Mutations in a minibinder directed against a DUF835 domain-containing protein from Halobacteriales

Target sequence: MSSNRDTTGVRELRLDPGAQALLSLDTMQSPFRELPPSAYANLLVVSSTAPDDVASVLDDAGADLSRVGQIPITGSEVDYDGPMLTSAPVVPDDLTGLSMRLSRVVNSLGAGRGWLVFDNLNVFLLYAREDRVLRFFDHVATLARNHEIYGVYTLVRDAIDDQTYERLRRSFDVEVDRR

Starting sequence of the 76-residue binder: DKKKKKILKKIAEKLWEVFIRMFRFLRKLRKELEEADDDDDDDEKKEIKKVMKFLQEIIMKIYQIVRKIIRKIDKQ

Computed backbone of the complex, before any changes:
Amino acid sequence: MSSNRDTTGVRELRLDPGAQALLSLDTMQSPFRELPPSAYANLLVVSSTAPDDVASVLDDAGADLSRVGQIPITGSEVDYDGPMLTSAPVVPDDLTGLSMRLSRVVNSLGAGRGWLVFDNLNVFLLYAREDRVLRFFDHVATLARNHEIYGVYTLVRDAIDDQTYERLRRSFDVEVDRR
Amino acid sequence: DKKKKKILKKIAEKLWEVFIRMFRFLRKLRKELEEADDDDDDDEKKEIKKVMKFLQEIIMKIYQIVRKIIRKIDKQ
Repeated sequence: MSSNRDTTGVRELRLDPGAQALLSLDTMQSPFRELPPSAYANLLVVSSTAPDDVASVLDDAGADLSRVGQIPITGSEVDYDGPMLTSAPVVPDDLTGLSMRLSRVVNSLGAGRGWLVFDNLNVFLLYAREDRVLRFFDHVATLARNHEIYGVYTLVRDAIDDQTYERLRRSFDVEVDRR
Repeated sequence: DKKKKKILKKIAEKLWEVFIRMFRFLRKLRKELEEADDDDDDDEKKEIKKVMKFLQEIIMKIYQIVRKIIRKIDKQ
């Protein structure tokens, strides 16, 4: 049997169930390729990337798209007809609506098995007040932690000043730097 | 081929630098808008909001373009 992620030199994320990780990326990299293979079996993606593009990246990574859901973050209509489960979109500054959506979906991810991936946090800082974004992610991390869902929250670190980063990291259990 | 891949990578890197600069600028603009809301200068605040909305649309397009370029490089 050929090697998998363990032998490629890529540092696979190793998280305890319910851990919420803040992942700083060199932003030209796909965050999904950093996930352990088990993440693809129960995955919810929150992303401003179009569903066709998310599906393409995950399919290339070997994911079974029927086990992946996306909450698209956009003010535009979403026209997707593939096997990935796609919710109605949420506009980037509707943090209350997104919170309500996540509360409904988190139970279906399975404690100790489900993964929640935000790609990325920066989109919310672009459209909403920083204090609202901080409170939102504190709430989401708490929600996912309480349901024993793995959380990965990607950040374009170079776009964020140190003070904002220090405030953000307080909501998360693990800091990972993959720049 | 290798030459096309190198050109696309260079384009993505330059667009990314623009994204970082515009992102930082837009955050500063938002903070200034928040600080101005105690004044009665509603016309200036309205104009700043229009510019901010335009920049948000541009920066998101740049971000998506960079992500599309990187995906093309990975497939080739």

Every structure and every effect on binding described here was computed, not measured.

The first variant put asparagine in place of the binder's Phe23, which packed against the target's Asn122, Leu126, Ala159 and Ile160. In silico, the mutation sharply lowered affinity relative to the starting design, the initial incumbent. No reliable pose emerged, probably because a small polar amide could not fill this largely nonpolar site.

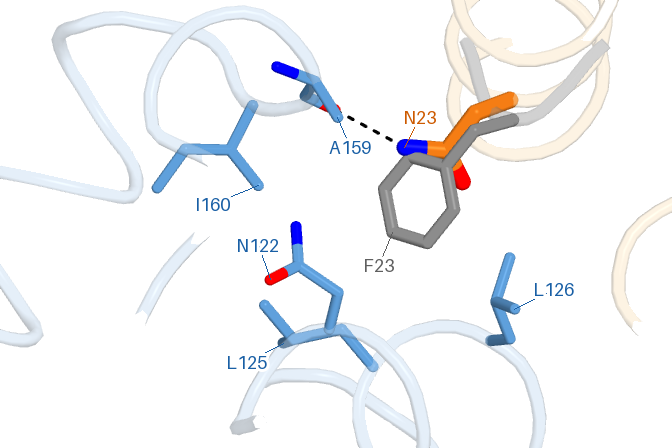
Asparagine (orange) in place of Phe23 (gray), with target residues (blue) including Asn122, Leu126, Ala159 and Ile160. These views use one predicted model apiece and draw its polar contacts as dashes; the discussion ignores those that don't recur across predictions.

Methionine, tyrosine and leucine next replaced Ile20, Arg24 and Lys75, respectively. Ile20 had rested on the target's Asp158 and Ala159, Arg24 had hydrogen-bonded to the Asp158 backbone, and Lys75 had paired with the target's Asp60. Binding was expected to be far weaker than the incumbent's. The complex could not be modelled confidently, and no one mutation could be blamed.

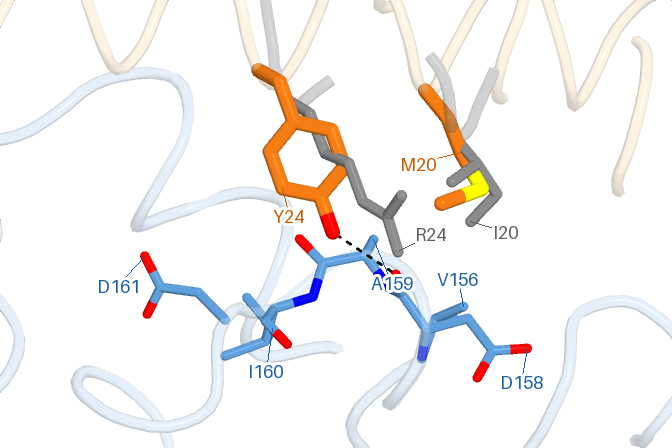
Methionine in place of Ile20 and tyrosine in place of Arg24, near the target's Asp158 and Ala159.

Serine was tried in place of Glu34, which packed on the target's Arg129 and formed a salt bridge with it. Taken alone, this mutation was predicted to loosen binding. Ser34 made no steady contact, presumably being too short, and a distant salt bridge between binder Asp74 and target Arg33 also disappeared.

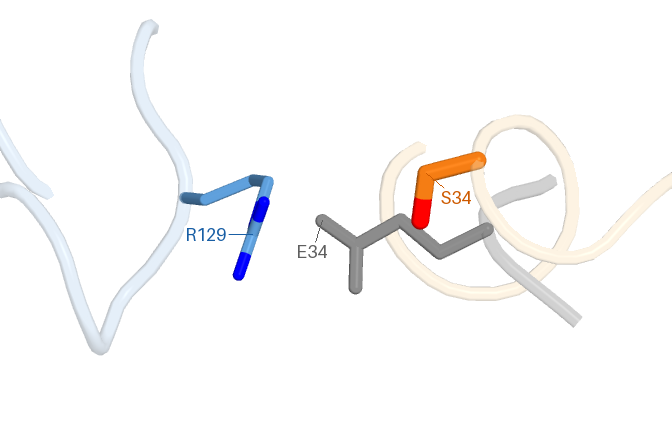
Serine in place of Glu34, with the target's Arg129.

Leucine was then put in place of Phe23, the ring lying against the target's Leu126 and Ile160. There was reason to expect much weaker binding. As with asparagine, no convincing pose was found, suggesting that the site needed the size or flat shape of the ring as well as its hydrophobicity.

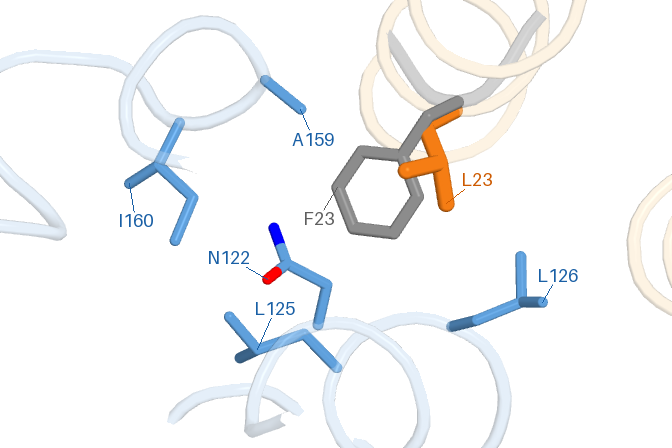
Leucine in place of Phe23, among the target's Asn122, Leu126, Ala159 and Ile160.

Another variant combined tyrosine in place of Ala12, methionine in place of Arg24 and leucine in place of Arg30. Ala12 had grazed the target's Met28, while Arg24 had hydrogen-bonded to the target backbone at Asp158, and Arg30 at Leu126 and Tyr127. In silico, affinity fell. Tyr12 only brushed the target's Thr27, and Met24 and Leu30 packed on its Ala159 and Ala128, respectively. Neither of these two side chains could donate a hydrogen bond, which may have contributed.

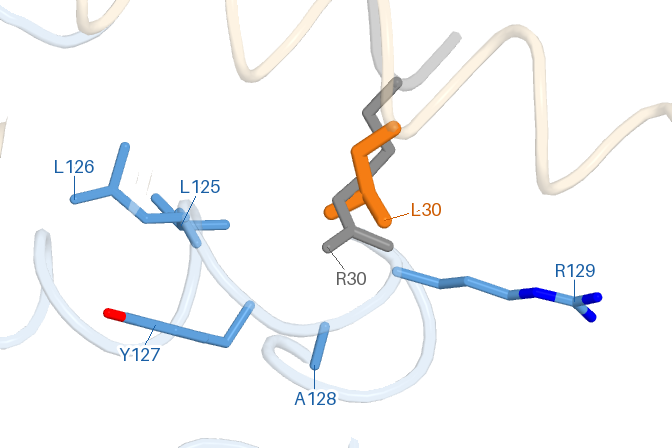
Leucine in place of Arg30, beside the target's Leu126, Tyr127 and Ala128.

Isoleucine, tyrosine and phenylalanine were substituted for Arg27, Arg30 and Met60, respectively. On the target, Arg27 had engaged Glu130, Asp161 and Thr164, Arg30 the backbone of Leu126 and Tyr127, and Met60 the side chains of Val123, Leu126 and Tyr127. Expected binding was weaker than the incumbent's. Tyr30 kept the bond to Leu126, Phe60 shifted onto the target's Ser48 and Val123, and Ile27 scarcely reached its Leu125. Losing both salt bridges at position 27 was a plausible, though not isolated, cause.

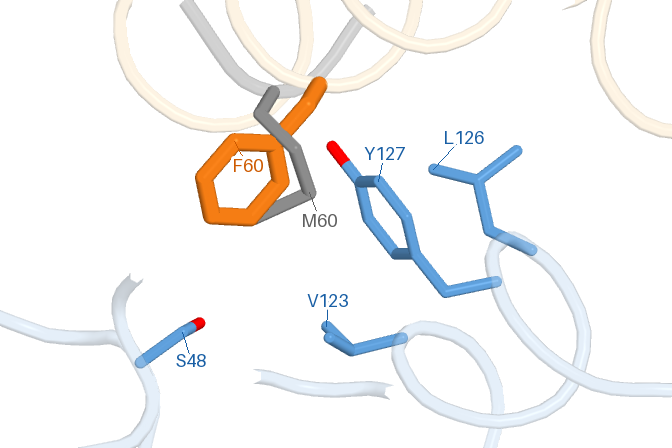
Phenylalanine in place of Met60, with the target's Ser48, Val123, Leu126 and Tyr127.

Leucines in place of Glu13 and Ile20 were combined with alanine in place of Arg71. The original residues had, respectively, brushed the target's Met28, packed on Asp158 and Ala159, and leaned on Val57. This variant was predicted to bind far less tightly. Leu13 packed on Met28 and Leu20 kept isoleucine's partners, but Ala71 lost contact, and binder Arg27 parted from target Asp161. These changes did not readily explain so large a drop.

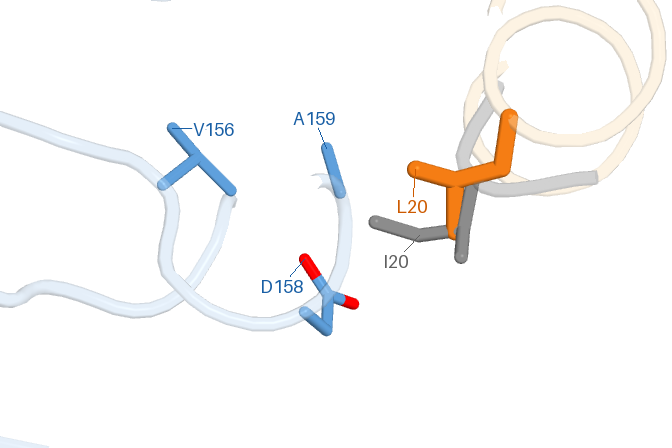
Leucine in place of Ile20, near the target's Val156, Asp158 and Ala159.

Glutamate then replaced Arg30, phenylalanine Glu34 and methionine Lys68. Arg30 had bonded to the target backbone at Leu126 and Tyr127, while the other two had formed salt bridges with the target's Arg129 and Asp53, respectively. There was reason to expect essentially unchanged binding, and the incumbent stayed. Glu30 made only glancing contacts and Met68 none that persisted, but Phe34 still packed on Arg129. Given the serine result, reaching that arginine may have mattered more than neutralizing it.

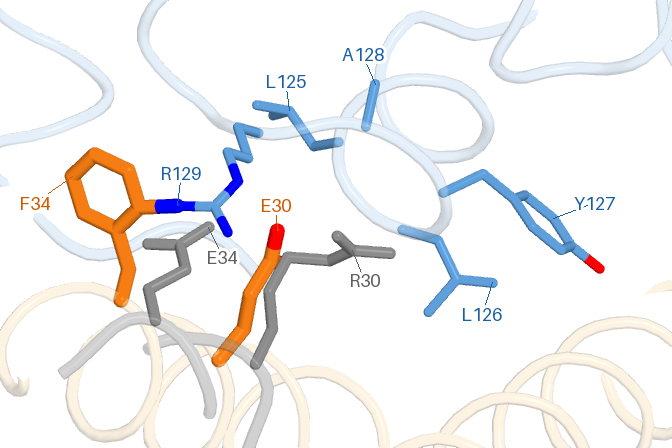
Glutamate in place of Arg30 and phenylalanine in place of Glu34, near the target's Ala128 and Arg129.

Arginine in place of Glu13 was tested with glutamines in place of Arg27 and Ile59. Glu13 had hardly touched the target, whereas Arg27 had paired with its Glu130 and Asp161, and Ile59 had packed on its Leu126. In silico, affinity dropped steeply. No trustworthy pose remained, perhaps because a charged anchor and a hydrophobic contact were removed together.

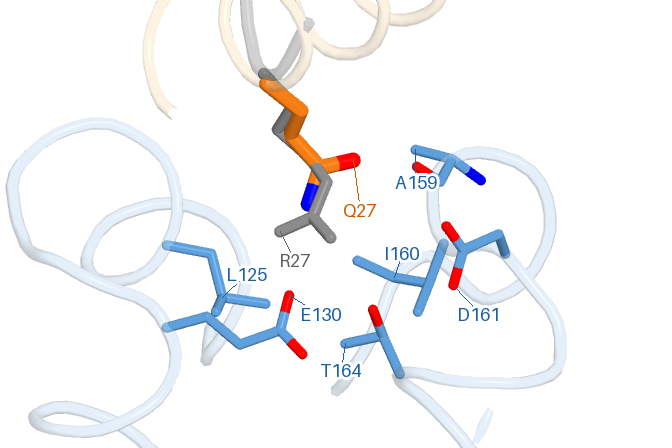
Glutamine in place of Arg27, with the target's Glu130, Asp161 and Thr164.

The next variant carried tyrosine in place of Phe19, lysine in place of Arg30 and lysine in place of Glu57. Phe19 had grazed the target's Val156, Arg30 had bonded to the backbone of its Leu126 and Tyr127, and Glu57 had no steady partner. Binding was expected to be stronger, and this variant became the incumbent. Lys30 packed along the target's Leu126, Tyr127 and Ala128 and hydrogen-bonded to the Ala128 backbone, while Tyr19 and Lys57 made only light contacts. The fit of Lys30 may have helped, as may added positive charge against an acidic target, but the contributions could not be separated.

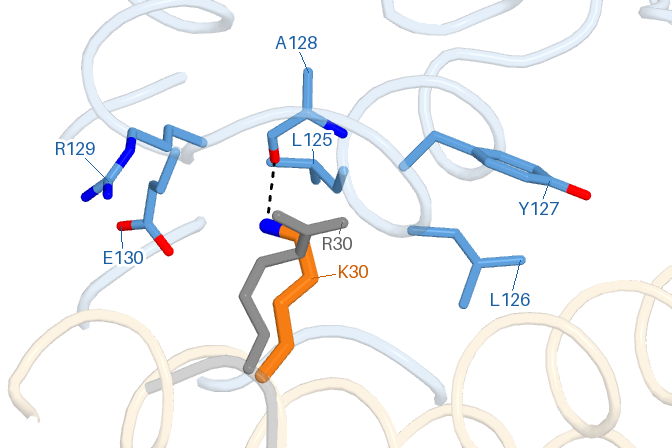
Lysine in place of Arg30, alongside the target's Leu126, Tyr127 and Ala128.

On this background, glutamate replaced Arg27, which packed on the target's Leu125 and bridged its Glu130 and Asp161. By itself, the mutation was predicted to weaken binding. Glu27 lay close to Glu130, apparently exchanging attraction for repulsion, consistent with the earlier losses in variants lacking this arginine.

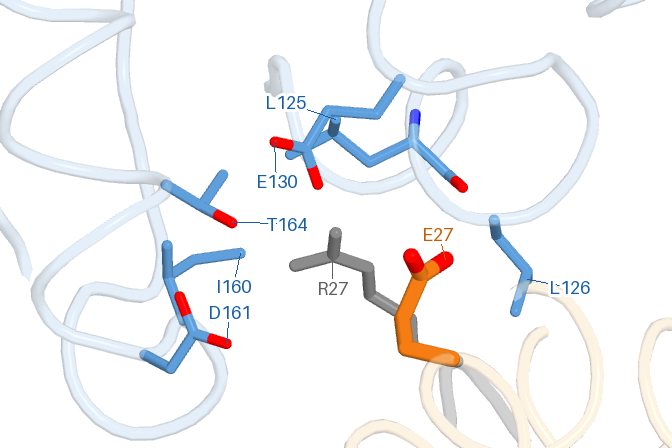
Glutamate in place of Arg27, near the target's Leu125, Glu130 and Asp161.

Histidines in place of Ile20 and Arg71 accompanied phenylalanine in place of Arg24. Ile20 and Arg24 had held the target's Asp158 and Ala159, while Arg71 had paired with its Asp53 and packed on Val57. There was reason to expect far weaker binding. No dependable pose was obtained, as in the earlier variant that changed positions 20 and 24 together, hinting that this patch tolerated little remodelling.

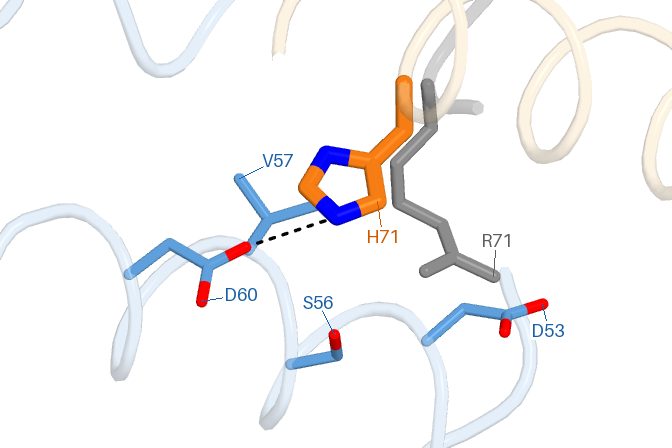
Histidine in place of Arg71, with the target's Asp53, Ser56, Val57 and Asp60.

Arginine was then put in place of Trp16, which packed on the target's Met28 and Val156. In silico, this raised affinity, and the variant became the incumbent. Arg16 packed on the target's Thr27 and Met28 and hydrogen-bonded to the Thr27 backbone. The binder's Tyr19 and Tyr63 also settled against Met28, and Tyr63 bonded to target Asp119, although a few contacts elsewhere were lost. A flexible hydrogen-bond donor seemed to suit this loop better than a bulky ring.

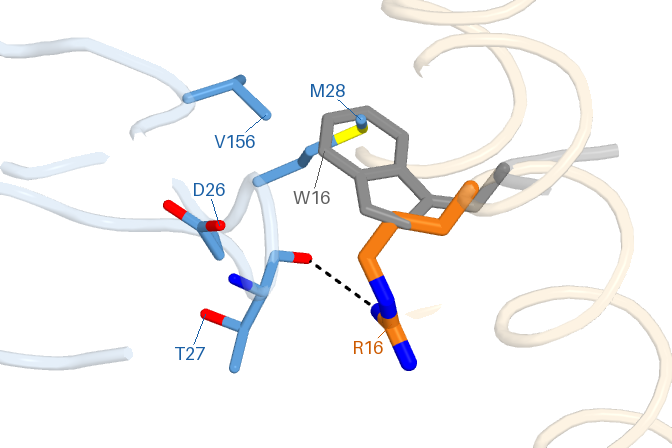
Arginine in place of Trp16, beside the target's Thr27, Met28 and Val156.

Arginine was also tried in place of Asp74, by then barely in contact with the target's Arg33. Expected binding was on par with that of the incumbent, which was retained. Arg74 packed on and hydrogen-bonded to the target's Gln29, but nearby Arg33 may have offset that gain through repulsion.

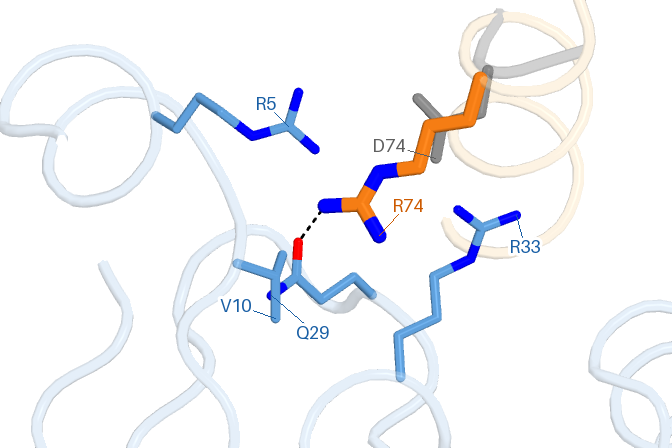
Arginine in place of Asp74, near the target's Gln29 and Arg33.

Histidine was substituted for Lys75, which formed a salt bridge with the target's Asp60. This variant was predicted to bind about as tightly as the incumbent and was not adopted. His75 hydrogen-bonded to Asp60, evidently an adequate substitute for the ion pair.

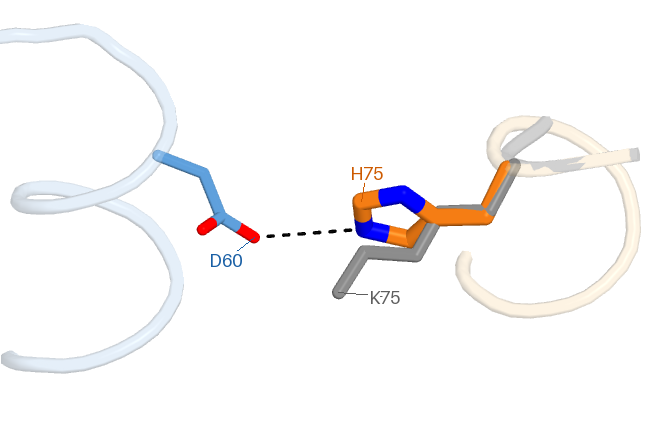
Histidine in place of Lys75, with the target's Asp60.

The best design overall therefore carried Arg16, Tyr19, Lys30 and Lys57. It had a confidently modelled interface and was predicted to bind far better than the starting design.

Final sequence: DKKKKKILKKIAEKLREVYIRMFRFLRKLKKELEEADDDDDDDEKKEIKKVMKFLQKIIMKIYQIVRKIIRKIDKQ

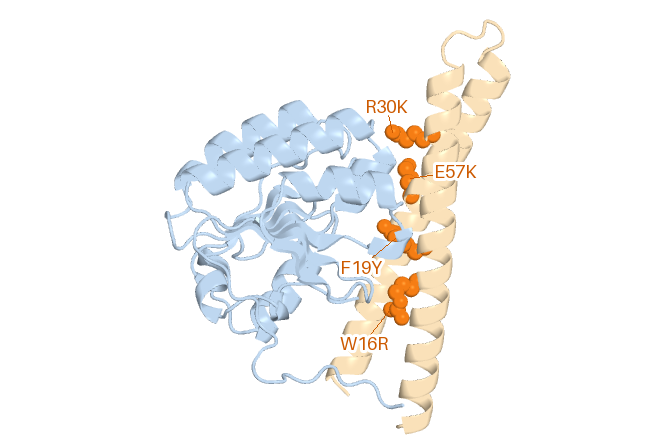
The final complex, with the target in pale blue, the binder in pale orange and the mutated side chains as orange spheres.

On the binder's first helix, the predictions favored phenylalanine at 23 against the target's Leu126 and Ile160, arginine at 27 between its Glu130 and Asp161, and arginine at 16 along its Thr27 and Met28. Position 34 appeared to need a side chain large enough to reach target Arg129. Evidence from combined mutations, necessarily less certain, supported lysine at 30 and keeping Ile20 and Arg24 against the target's Asp158 and Ala159. On the second helix, the binder's Gln56, Met60, Tyr63, Arg67 and Arg71 made extensive modelled contacts, though none was tested alone, and positions 74 and 75 each tolerated a polar alternative. The changes most clearly disfavored were a smaller side chain at 23, a negative charge at 27 and a short residue at 34.